# Mutating an antibody Fv against a Corynebacterium helix-turn-helix protein

The starting design is an antibody Fv that sits against a helix-turn-helix domain-containing protein from Corynebacterium, mainly through its light chain. All structures and binding effects described here are computed, not measured.

Target sequence: MTTYYMTKDVADIFGIQVSDVAYWCRAGHLKAMPRTSPGQPWRIPKSEVERLAEEGLPPSRRTLERP

Starting design: VH: EVQLQESGPGLAKPSQTLSLTCSVTGSSITSGLWNWIRKFPGNKLEYMGYIDYDGDTYYNPSLKSQISITRDTSKNHYYLQLNSVTTEDTATYYCARGQIGSGPFQVWGTGTTVTVSS VL: DIVLTQSPASLPVSLGQRATISCRASKSVDYYGLNFLHWYQQKPGQPPKPLIYLASLLASGVPARFSGSGSGTDFTLNIHPVEEEDAATYYCQHAMQTPPTFGGGTKLEIK

The two are predicted to dock like this:
Amino acid sequence: MTTYYMTKDVADIFGIQVSDVAYWCRAGHLKAMPRTSPGQPWRIPKSEVERLAEEGLPPSRRTLERP
Amino acid sequence: EVQLQESGPGLAKPSQTLSLTCSVTGSSITSGLWNWIRKFPGNKLEYMGYIDYDGDTYYNPSLKSQISITRDTSKNHYYLQLNSVTTEDTATYYCARGQIGSGPFQVWGTGTTVTVSS
Amino acid sequence: DIVLTQSPASLPVSLGQRATISCRASKSVDYYGLNFLHWYQQKPGQPPKPLIYLASLLASGVPARFSGSGSGTDFTLNIHPVEEEDAATYYCQHAMQTPPTFGGGTKLEIK
């Protein structure tokens, strides 16, 4: 059980582009964990992913590939 | 607040093309995924397809030879067209906003009932 | 397609009692530890209304007497205590893959 996801995980979860997830973190639309150094990947709490699922995603290009 | 409203003919004859309109207020249709879902007599629900913010579509494979979804962004409307309908297409048709690989369909129209009969 | 099998089809229940509705999926709906299984309530003449999303999370404005549980393929909606306004048909729906599909529905009736 994870307490957070990486941007690539969130993108894979919703079938969207990693760049959209990263932008949402930078812009404050996703409340990611604080980064302690430049270049660290964003870490997104599971609660934020659950919030997006309920509230709906902003426009994004779909890449739906799930097993 | 986002609101959706379906409109359509109420009655259609077998072999005709069924055309329905979803009128959307409170949000631009260029900012989400816009779906069609129908409920048959007997209460079974079937997902039909979507049109996204770029105008790209997905259709349920069970309907792929019949279905077309289009939009008019200037009217903020999107449309369902079903070709060559049969009595099996008698249903209440809903438009709904939501992303199919994500949470639930958040906002639905009130539905419009179409009966296909001779 | 993933098939969702709901039981029972009809559920009579007395006010104040517990209602338990089952949804079983033909394939797992778990992805990255999230279960892509949602519950809706539908009253006559109204569209479906979200109740529970991601198996266990209450949708906005839904009373705490509704709860969801389960993972993978086996899911449950609970209503306790049942109130008069809960008379409705309840549907599960998966969002694991395309196309999304719905369960056959459970009609809750107040005795």
């Amino acid at each position: 059980m994870t307490t957070y996801y990486m941007t690539k995980d969130v993108a894979d979860i919703f079938g969207i582009q990693v760049s959209d997830v990263a932008y949402w973190c930078r812009a404050g639309h996703l409340k990611a964990m604080p980064r302690t150094s430049p270049g660290q990947p964003w870490r997104i709490p599971k609660s934020e992913v659950e919030r997006l699922a309920e509230e709906g995603l902003p426009p994004s290009r779909r890449t739906l590939e799930r097993p | 607040e986002v609101q959706l409203q379906e409109s359509g003919p109420g009655l259609a004859k077998p072999s005709q093309t069924l055309s329905l309109t979803c009128s959307v207020t409170g949000s631009s249709i260029t900012s989400g995924l816009w779906n069609w879902i129908r409920k048959f007599p007997g209460n079974k629900l079937e997902y039909m397809g979507y049109i996204d913010y770029d105008g790209d579509t997905y259709y349920n494979p069970s309907l792929k030879s019949q279905i077309s979804i289009t939009r008019d962004t200037s009217k903020n409307h999107y449309y369902l067209q079903l070709n060559s309908v049969t009595t099996e297409d008698t249903a209440t048709y809903y438009c709904a906003r939501g992303q199919i690989g994500s949470g639930p369909f958040q906002v639905w129209g009130t539905g419009t009932t179409v009966t296909v009969s001779s | 397609d993933i098939v969702l099998t709901q039981s029972p089809a009809s559920l009579p229940v007395s006010l104040g009692q517990r209602a338990t509705i089952s949804c079983r999926a033909s394939k797992s709906v778990d992805y990255y530890g999230l279960n892509f299984l949602h519950w809706y309530q539908q009253k006559p003449g109204q569209p479906p209304k979200p109740l529970i999303y991601l198996a266990s999370l209450l949708a906005s404005g839904v009373p705490a007497r509704f709860s969801g549980s389960g993972s993978g393929t086996d899911f449950t909606l609970n209503i306790h205590p049942v109130e008069e306004e809960d008379a409705a048909t309840y549907y599960c729906q998966h969002a694991m893959q395309t196309p999304p599909t719905f369960g056959g529905g459970t009609k809750l009736e107040i005795k």

Numbering is sequential along each chain. Binder residues are marked HC (heavy chain) or LC (light chain), and unmarked residues belong to the target.

CDR-L1 covers the helical residues Asp9, Asp12 and Ile13 and reaches Tyr5 and Lys46. CDR-L2 and the framework residue LC Tyr53 lie along a second helical stretch, at Glu50, Ala53 and Glu54. CDR-H3 meets Phe14 and Leu57. Each variant is built on and compared with the baseline, meaning the best design so far, which is initially the starting design.

## 1. HC P104L and LC G33D/A59V

HC Pro104 grazes Ala53, LC Ala59 grazes Glu54, and the LC Gly33 backbone hydrogen-bonds to Lys46. It seems from the prediction that these mutations, placed in the baseline, are unfavorable to binding. The variant has no reliable pose, so contacts cannot explain the loss.

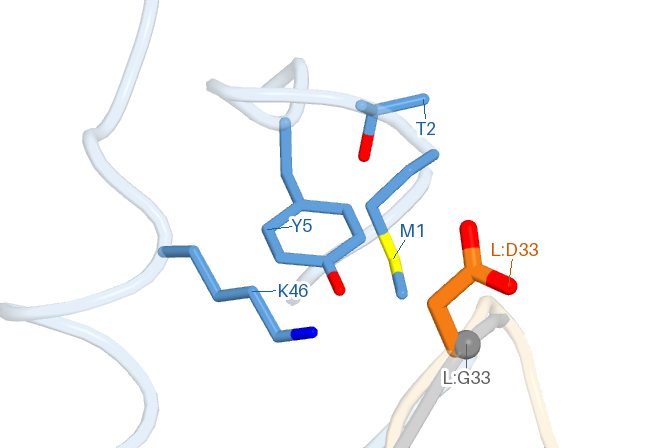
LC G33D, laid onto the baseline pose near target Thr2, Tyr5 and Lys46, with the old residue gray, the new one orange and the target's residues blue. Throughout, dashed lines are the polar contacts of just the one model drawn; some don't hold up in repeat predictions, and the text doesn't count them.

## 2. LC Y32I/L34A/Y53F

LC Tyr32 lies against Tyr5, Asp9, Asp12 and Ile13, hydrogen-bonding to Asp12 and, through its backbone, to Tyr5. LC Leu34 contacts Tyr5, Ile13 and Lys46, and LC Tyr53 hydrogen-bonds to Glu54. The predicted binding outcome, against the baseline, is a large loss. The pose is uncertain, but removing both hydroxyls and trimming the leucine plausibly costs hydrogen bonds and buried surface.

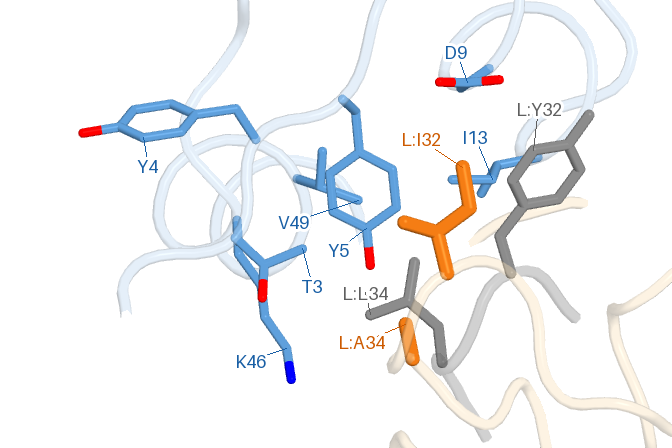
LC Y32I/L34A near target Tyr5, Asp9, Ile13 and Lys46.

## 3. HC Y53M and LC F36H/S60T

HC Tyr53 brushes target Ser60, LC Phe36 rests on Ile13, and the LC Ser60 backbone hydrogen-bonds to Glu54. The prediction for this set: a much worse binder. No dependable placement emerges, though a polar histidine may suit Ile13 less well than phenylalanine does.

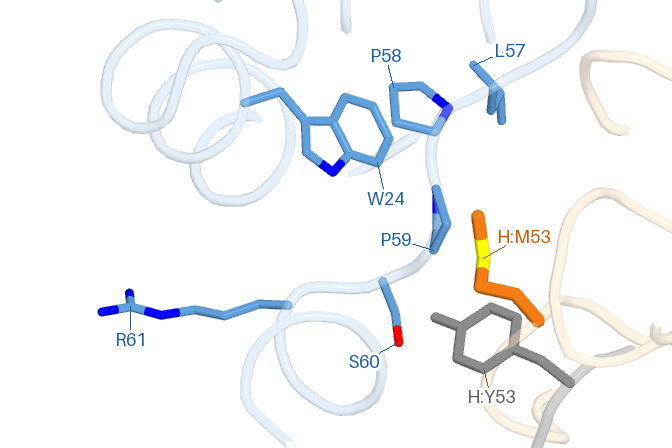
HC Y53M near target Pro59, Ser60 and Arg61.

## 4. LC Y32H/L54H

LC Tyr32 spans the Asp9 to Ile13 patch, while LC Leu54 leans on Glu50 and Ala53. This variant gives a large predicted affinity loss, and its pose is unresolved. Histidine may be too short to bond to Asp12 as tyrosine does, and too polar to replace leucine beside Ala53.

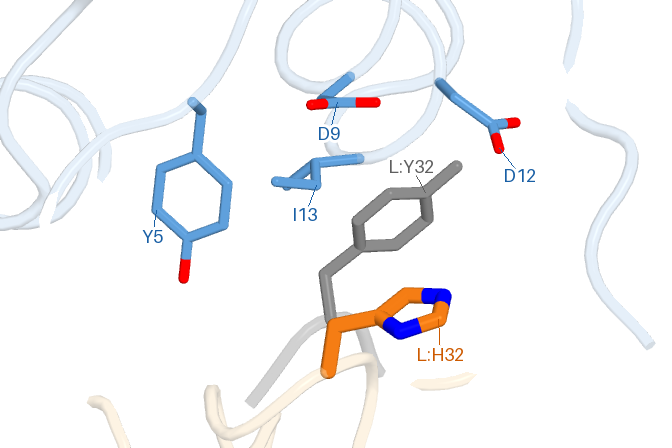
LC Y32H, laid onto the baseline pose, with target Tyr5, Asp9, Asp12 and Ile13.

## 5. LC Y32W/Y53Q/L57I

LC Tyr32 and LC Tyr53 hydrogen-bond to Asp12 and Glu54, respectively, and LC Leu57 contacts Glu50. Once these mutations are made, the binder is expected to grip the target far more loosely than the baseline does. Without a trustworthy pose the cause is open, but tryptophan lacks the hydroxyl and glutamine lacks the ring that tyrosine offers.

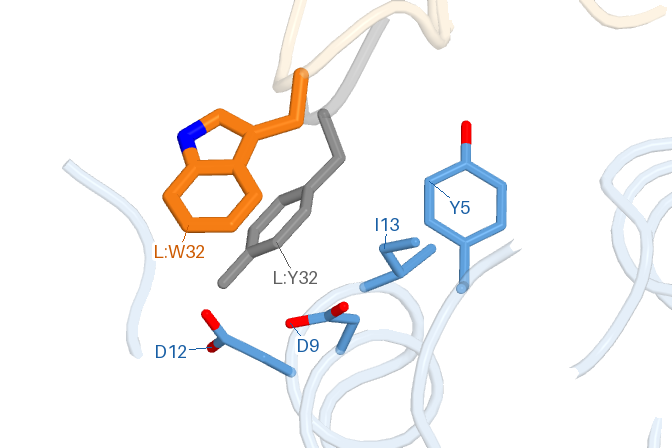
LC Y32W, laid onto the baseline pose, with target Tyr5, Asp9, Asp12 and Ile13.

## 6. HC G103V and LC Y31W/L54I

HC Gly103 skims Ala53, and LC Leu54 contacts Glu50 and Ala53. LC Tyr31 rests against Asp12 and Ile13 and hydrogen-bonds to the former. In the model, these mutations seem strongly unfavorable to binding. The variant cannot be placed with confidence; added bulk or branching near Ala53 is one possible cause.

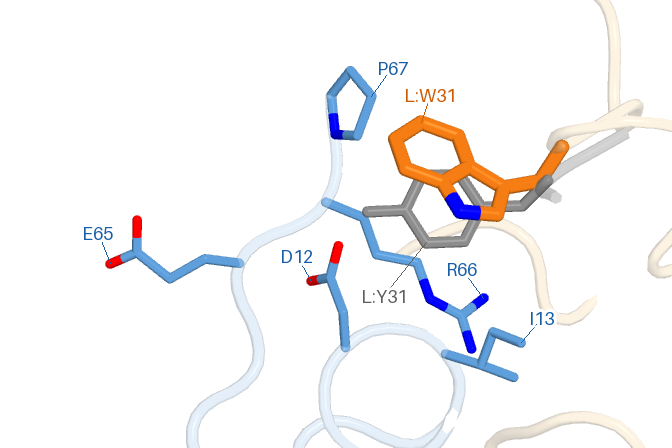
LC Y31W, laid onto the baseline pose, near target Asp12 and Ile13.

## 7. HC S102M/Q106D and LC L34M/M96Q

HC Ser102 contacts Phe14, and HC Gln106 just reaches Glu54. LC Leu34 sits among Tyr5, Ile13 and Lys46, while LC Met96 has no lasting contact. Relative to the baseline, the computed outcome is a large loss. No firm pose is available, though an aspartate near Glu54 could be repelled.

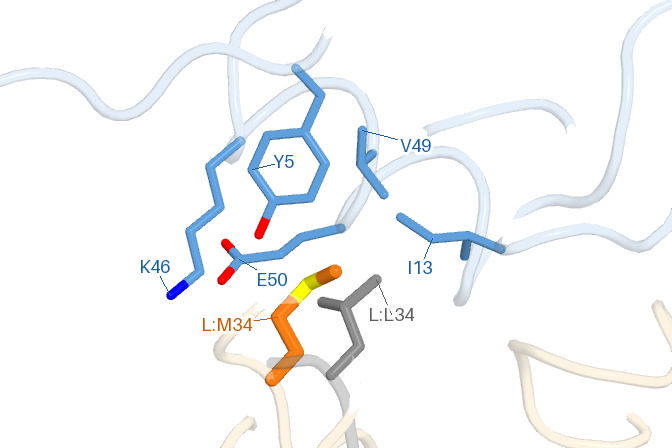
LC L34M near target Tyr5, Ile13 and Lys46.

## 8. HC Y50K and LC F36M/L54A

HC Tyr50 makes no consistent contact, LC Phe36 meets Ile13, and LC Leu54 meets Glu50 and Ala53. The modelled result: a far worse binder, with an undetermined pose. The LC mutations may thin the nonpolar cover over both helical stretches. The starting design remains the baseline.

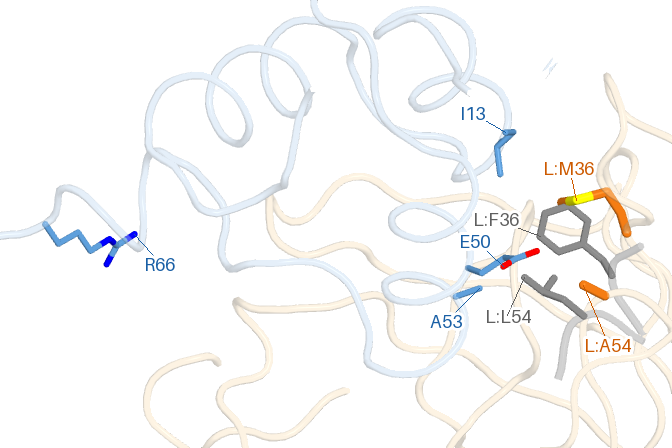
LC F36M/L54A near target Ile13, Glu50 and Ala53.

## 9. HC I100Y/Q106K and LC Y31K/G33D

HC Ile100 has no steady partner, and HC Gln106 grazes Glu54. LC Tyr31 hydrogen-bonds to Asp12, and LC Gly33 reaches Lys46 through its backbone. This variant gives a predicted affinity gain and becomes the baseline.

The pose shifts. HC Tyr100 lies against Phe14, Ala53 and Leu57 and hydrogen-bonds to the Ala53 backbone, while HC Lys106 lightly touches Glu54 and Glu55. LC Lys31 forms a salt bridge with Asp12. LC Asp33 keeps the backbone bond, adds a salt bridge with Lys46 and bonds to the Thr2 backbone. Elsewhere, HC Ser102 gains a bond to the Ile13 backbone and LC Ser60 another to Glu54, while HC Gln99 leaves Leu57.

Matched charges and a new aromatic contact probably contribute, though no mutation is isolated. G33D was also in variant 1, so its companions evidently matter.

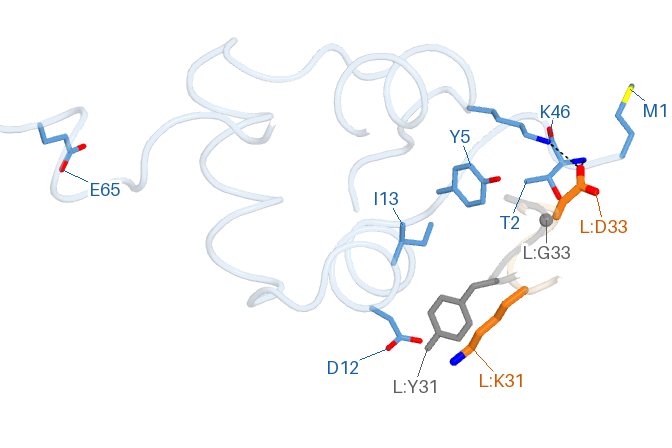
LC G33D/Y31K with target Thr2, Asp12 and Lys46.

## 10. HC S31E and LC A59V

HC Ser31, in CDR-H1, makes no persistent contact, and LC Ala59 skims Glu54. With both mutations made, the binder is predicted to hold the target more tightly than the baseline does, and both are carried forward.

HC Glu31 hydrogen-bonds to target Ser60 and Thr63, whereas LC Val59 still only skims Glu54. HC Lys106 gains a bond to the Glu54 backbone, and LC Tyr53 one to the Glu50 backbone. The longer glutamate may help by reaching hydroxyl groups that serine cannot, but the two mutations are not tested apart.

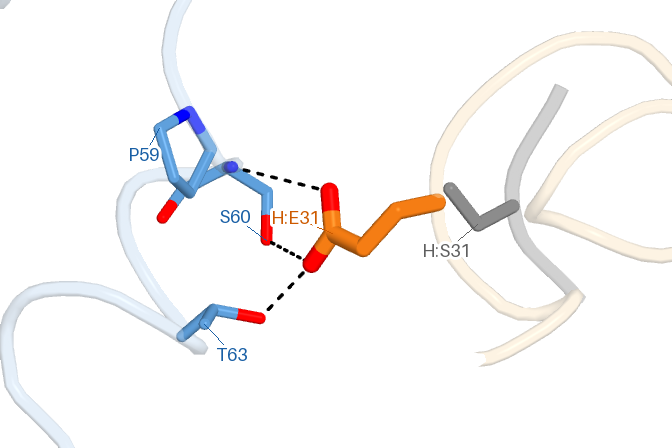
HC S31E with target Pro59, Ser60 and Thr63.

## 11. HC G101I/G103F and LC Y32I

HC Gly101 and HC Gly103 lightly touch Phe14 and Ala53, respectively, and LC Tyr32 still hydrogen-bonds to Asp12. Placed in the baseline, these mutations appear strongly unfavorable to predicted binding.

HC Phe103 lies against Ile13, Phe14 and Ala53, but HC Ile101 finds no partner. LC Ile32 keeps the backbone bond to Tyr5 and loses Asp12 entirely, and LC Tyr53 loses its bond to Glu50. The new nonpolar contact apparently fails to offset these losses, and replacing the glycines may also strain CDR-H3.

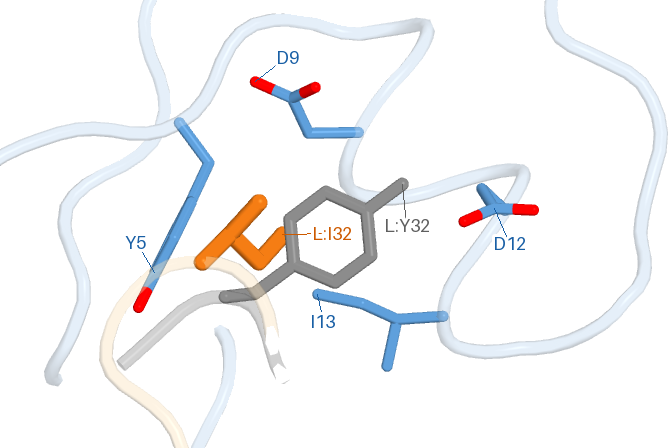
LC Y32I with target Tyr5, Asp9, Asp12 and Ile13.

## 12. LC K31N/D33A/F36L/S60K

LC Lys31 and LC Asp33 form salt bridges with Asp12 and Lys46, and LC Asp33 also holds Thr2. LC Phe36 contacts Ile13, and LC Ser60 bonds to Glu54 through both backbone and side chain. The expected binding outcome, compared with the baseline, is a large loss.

LC Asn31 and LC Leu36 make no stable contact, while LC Ala33 and LC Lys60 keep only their backbone bonds. Losing the salt bridges with nothing in their place is a likely cause. The new lysine forms no bridge with Glu54, so a nearby opposite charge does not ensure a pairing.

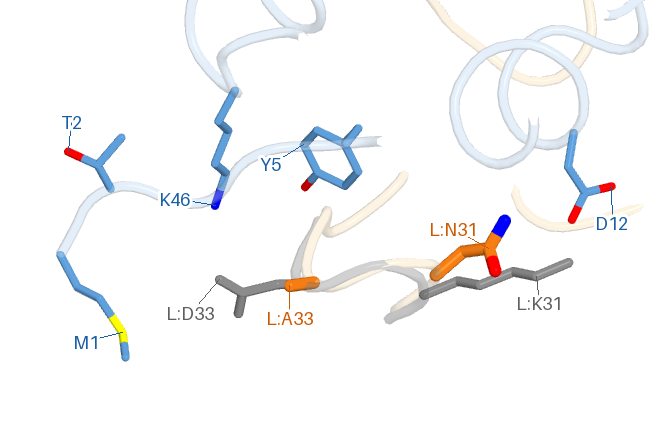
LC D33A/K31N with target Thr2, Asp12 and Lys46.

## 13. HC Q99I/P104L and LC K31F

HC Gln99 hydrogen-bonds to the Gly56 backbone, HC Pro104 grazes Ala53, and LC Lys31 pairs with Asp12. The prediction for this set: a better binder, which becomes the baseline.

HC Ile99 and HC Leu104 both settle against Glu54, and LC Phe31 trades the salt bridge for contact with Ile13. HC Tyr100 now bonds to the Gly15 backbone, and HC Ser102 switches from the Ile13 backbone to that of Ala53. Added nonpolar contact, probably including the methylene groups of Glu54, seems to outweigh the lost polar bonds. All the mutations of variant 1 are now in the baseline, which suggests that their effect depends on the surrounding residues.

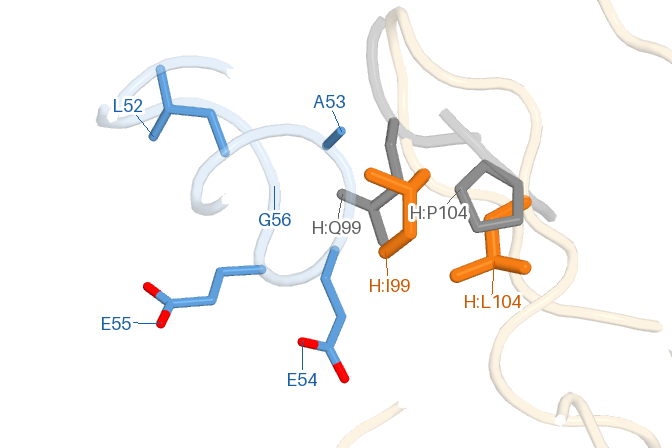
HC Q99I/P104L near target Ala53, Glu54 and Gly56.

## 14. LC Y32N/L34I

LC Tyr32 covers Tyr5, Asp9, Asp12 and Ile13 and bonds to Asp12, while LC Leu34 contacts Tyr5 and Ile13. This variant gives a predicted affinity loss.

LC Ile34 keeps the same partners, but LC Asn32 retains only Ile13 and the backbone bond to Tyr5. LC Phe31 picks up Asp12, and HC Tyr100 picks up Ile16. The missing ring and hydroxyl are the likelier cause, consistent with every other replacement of LC Tyr32.

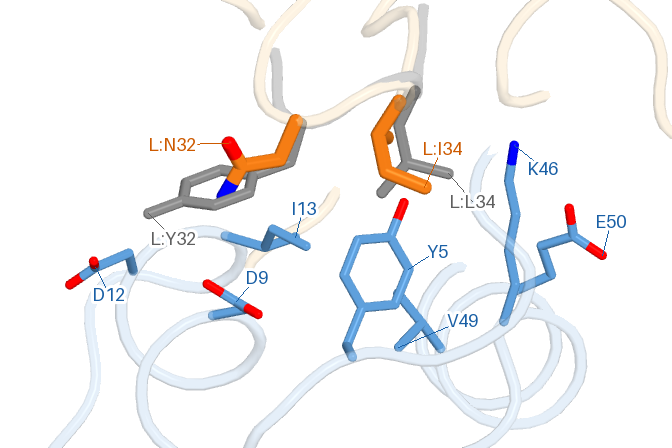
LC Y32N/L34I with target Tyr5, Asp9, Asp12 and Ile13.

## 15. LC F31L/D33N/S60H

LC Phe31 rests on Ile13, LC Asp33 binds Thr2 and Lys46, and LC Ser60 hydrogen-bonds to Glu54. Once these mutations are made, the modelled grip is looser than that of the baseline.

LC Leu31 only brushes Asp12 and Ile13, and LC Asn33 and LC His60 keep just their backbone bonds. Asparagine is close to aspartate in shape, yet it loses both the salt bridge and Thr2, suggesting that charge matters here.

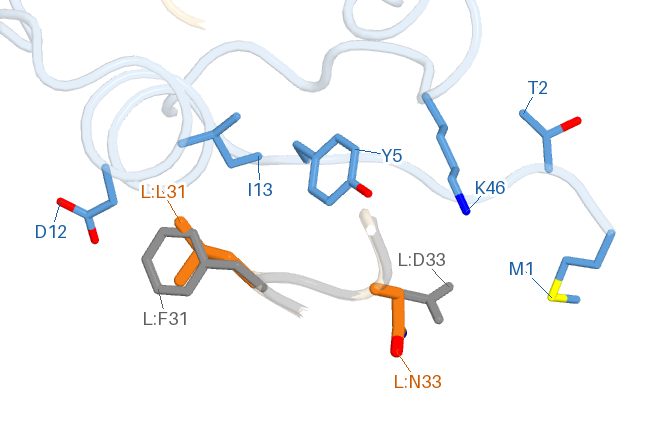
LC D33N/F31L with target Thr2, Asp12, Ile13 and Lys46.

## 16. HC Y100A/S102K and LC F36H/L54G

HC Tyr100 bonds to the Gly15 backbone and contacts Leu57, and HC Ser102 bonds to the Ala53 backbone. LC Phe36 now only grazes Ile13, while LC Leu54 lies on Glu50 and Ala53. By the prediction, these mutations seem strongly unfavorable to binding. No credible pose results, but alanine and glycine probably leave gaps, and lysine may be too long to fit beside Ala53.

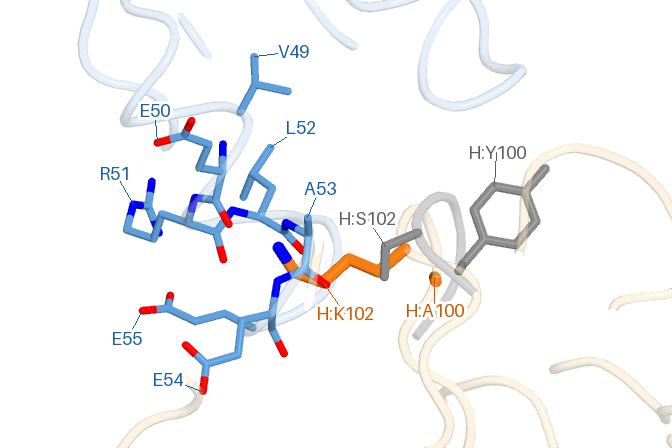
HC Y100A/S102K, laid onto the baseline pose, near target Glu50, Ala53 and Glu54.

## The final design

Variant 13 is the best overall, with a confidently modelled interface and far better predicted binding than the start. It carries HC S31E/Q99I/I100Y/P104L/Q106K and LC Y31F/G33D/A59V. HC Lys106 forms a salt bridge with Glu54 here, while the bonds that HC Glu31 made in variant 10 are not among the final contacts.

Final design: VH: EVQLQESGPGLAKPSQTLSLTCSVTGSSITEGLWNWIRKFPGNKLEYMGYIDYDGDTYYNPSLKSQISITRDTSKNHYYLQLNSVTTEDTATYYCARGIYGSGLFKVWGTGTTVTVSS VL: DIVLTQSPASLPVSLGQRATISCRASKSVDFYDLNFLHWYQQKPGQPPKPLIYLASLLVSGVPARFSGSGSGTDFTLNIHPVEEEDAATYYCQHAMQTPPTFGGGTKLEIK

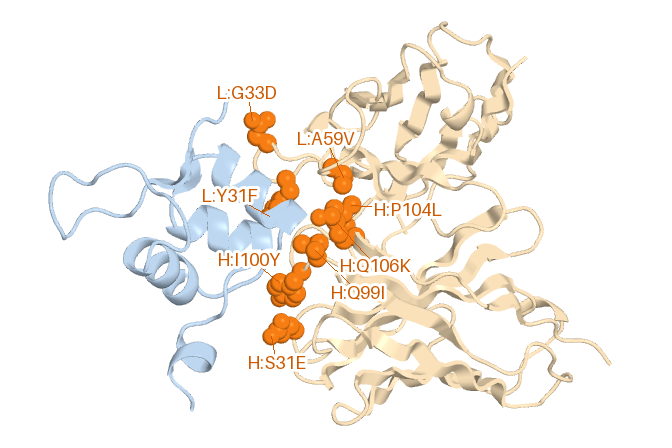
The whole final complex, with the target pale blue, the binder pale orange and the side chains that differ from the start as orange spheres.

## What the predictions favor

Every variant combines mutations, so these preferences are inferred. Around Tyr5, Asp9, Asp12 and Ile13, the predictions favor LC Tyr32, whose ring covers the patch while it hydrogen-bonds to Asp12, flanked by nonpolar LC Phe31 and LC Leu34. Lysine at LC 31 is a workable alternative that pairs with Asp12. Thr2 and Lys46 are best served by an aspartate at LC 33.

Along Glu50, Ala53 and Glu54, the predictions favor nonpolar cover from LC Leu54, LC Leu57, HC Ile99 and HC Leu104. Hydrogen bonds come from LC Tyr53 and the small LC Ser60 and HC Ser102, and a positive charge from HC Lys106. HC Tyr100 extends the interface to Gly15 and Leu57.

Changes to avoid are replacing LC Tyr32, LC Phe36, LC Tyr53 or LC Leu54, neutralizing LC Asp33, and enlarging LC Ser60, HC Ser102 or the glycines at HC 101 and 103. Each appears only in variants predicted to bind more weakly than their baseline.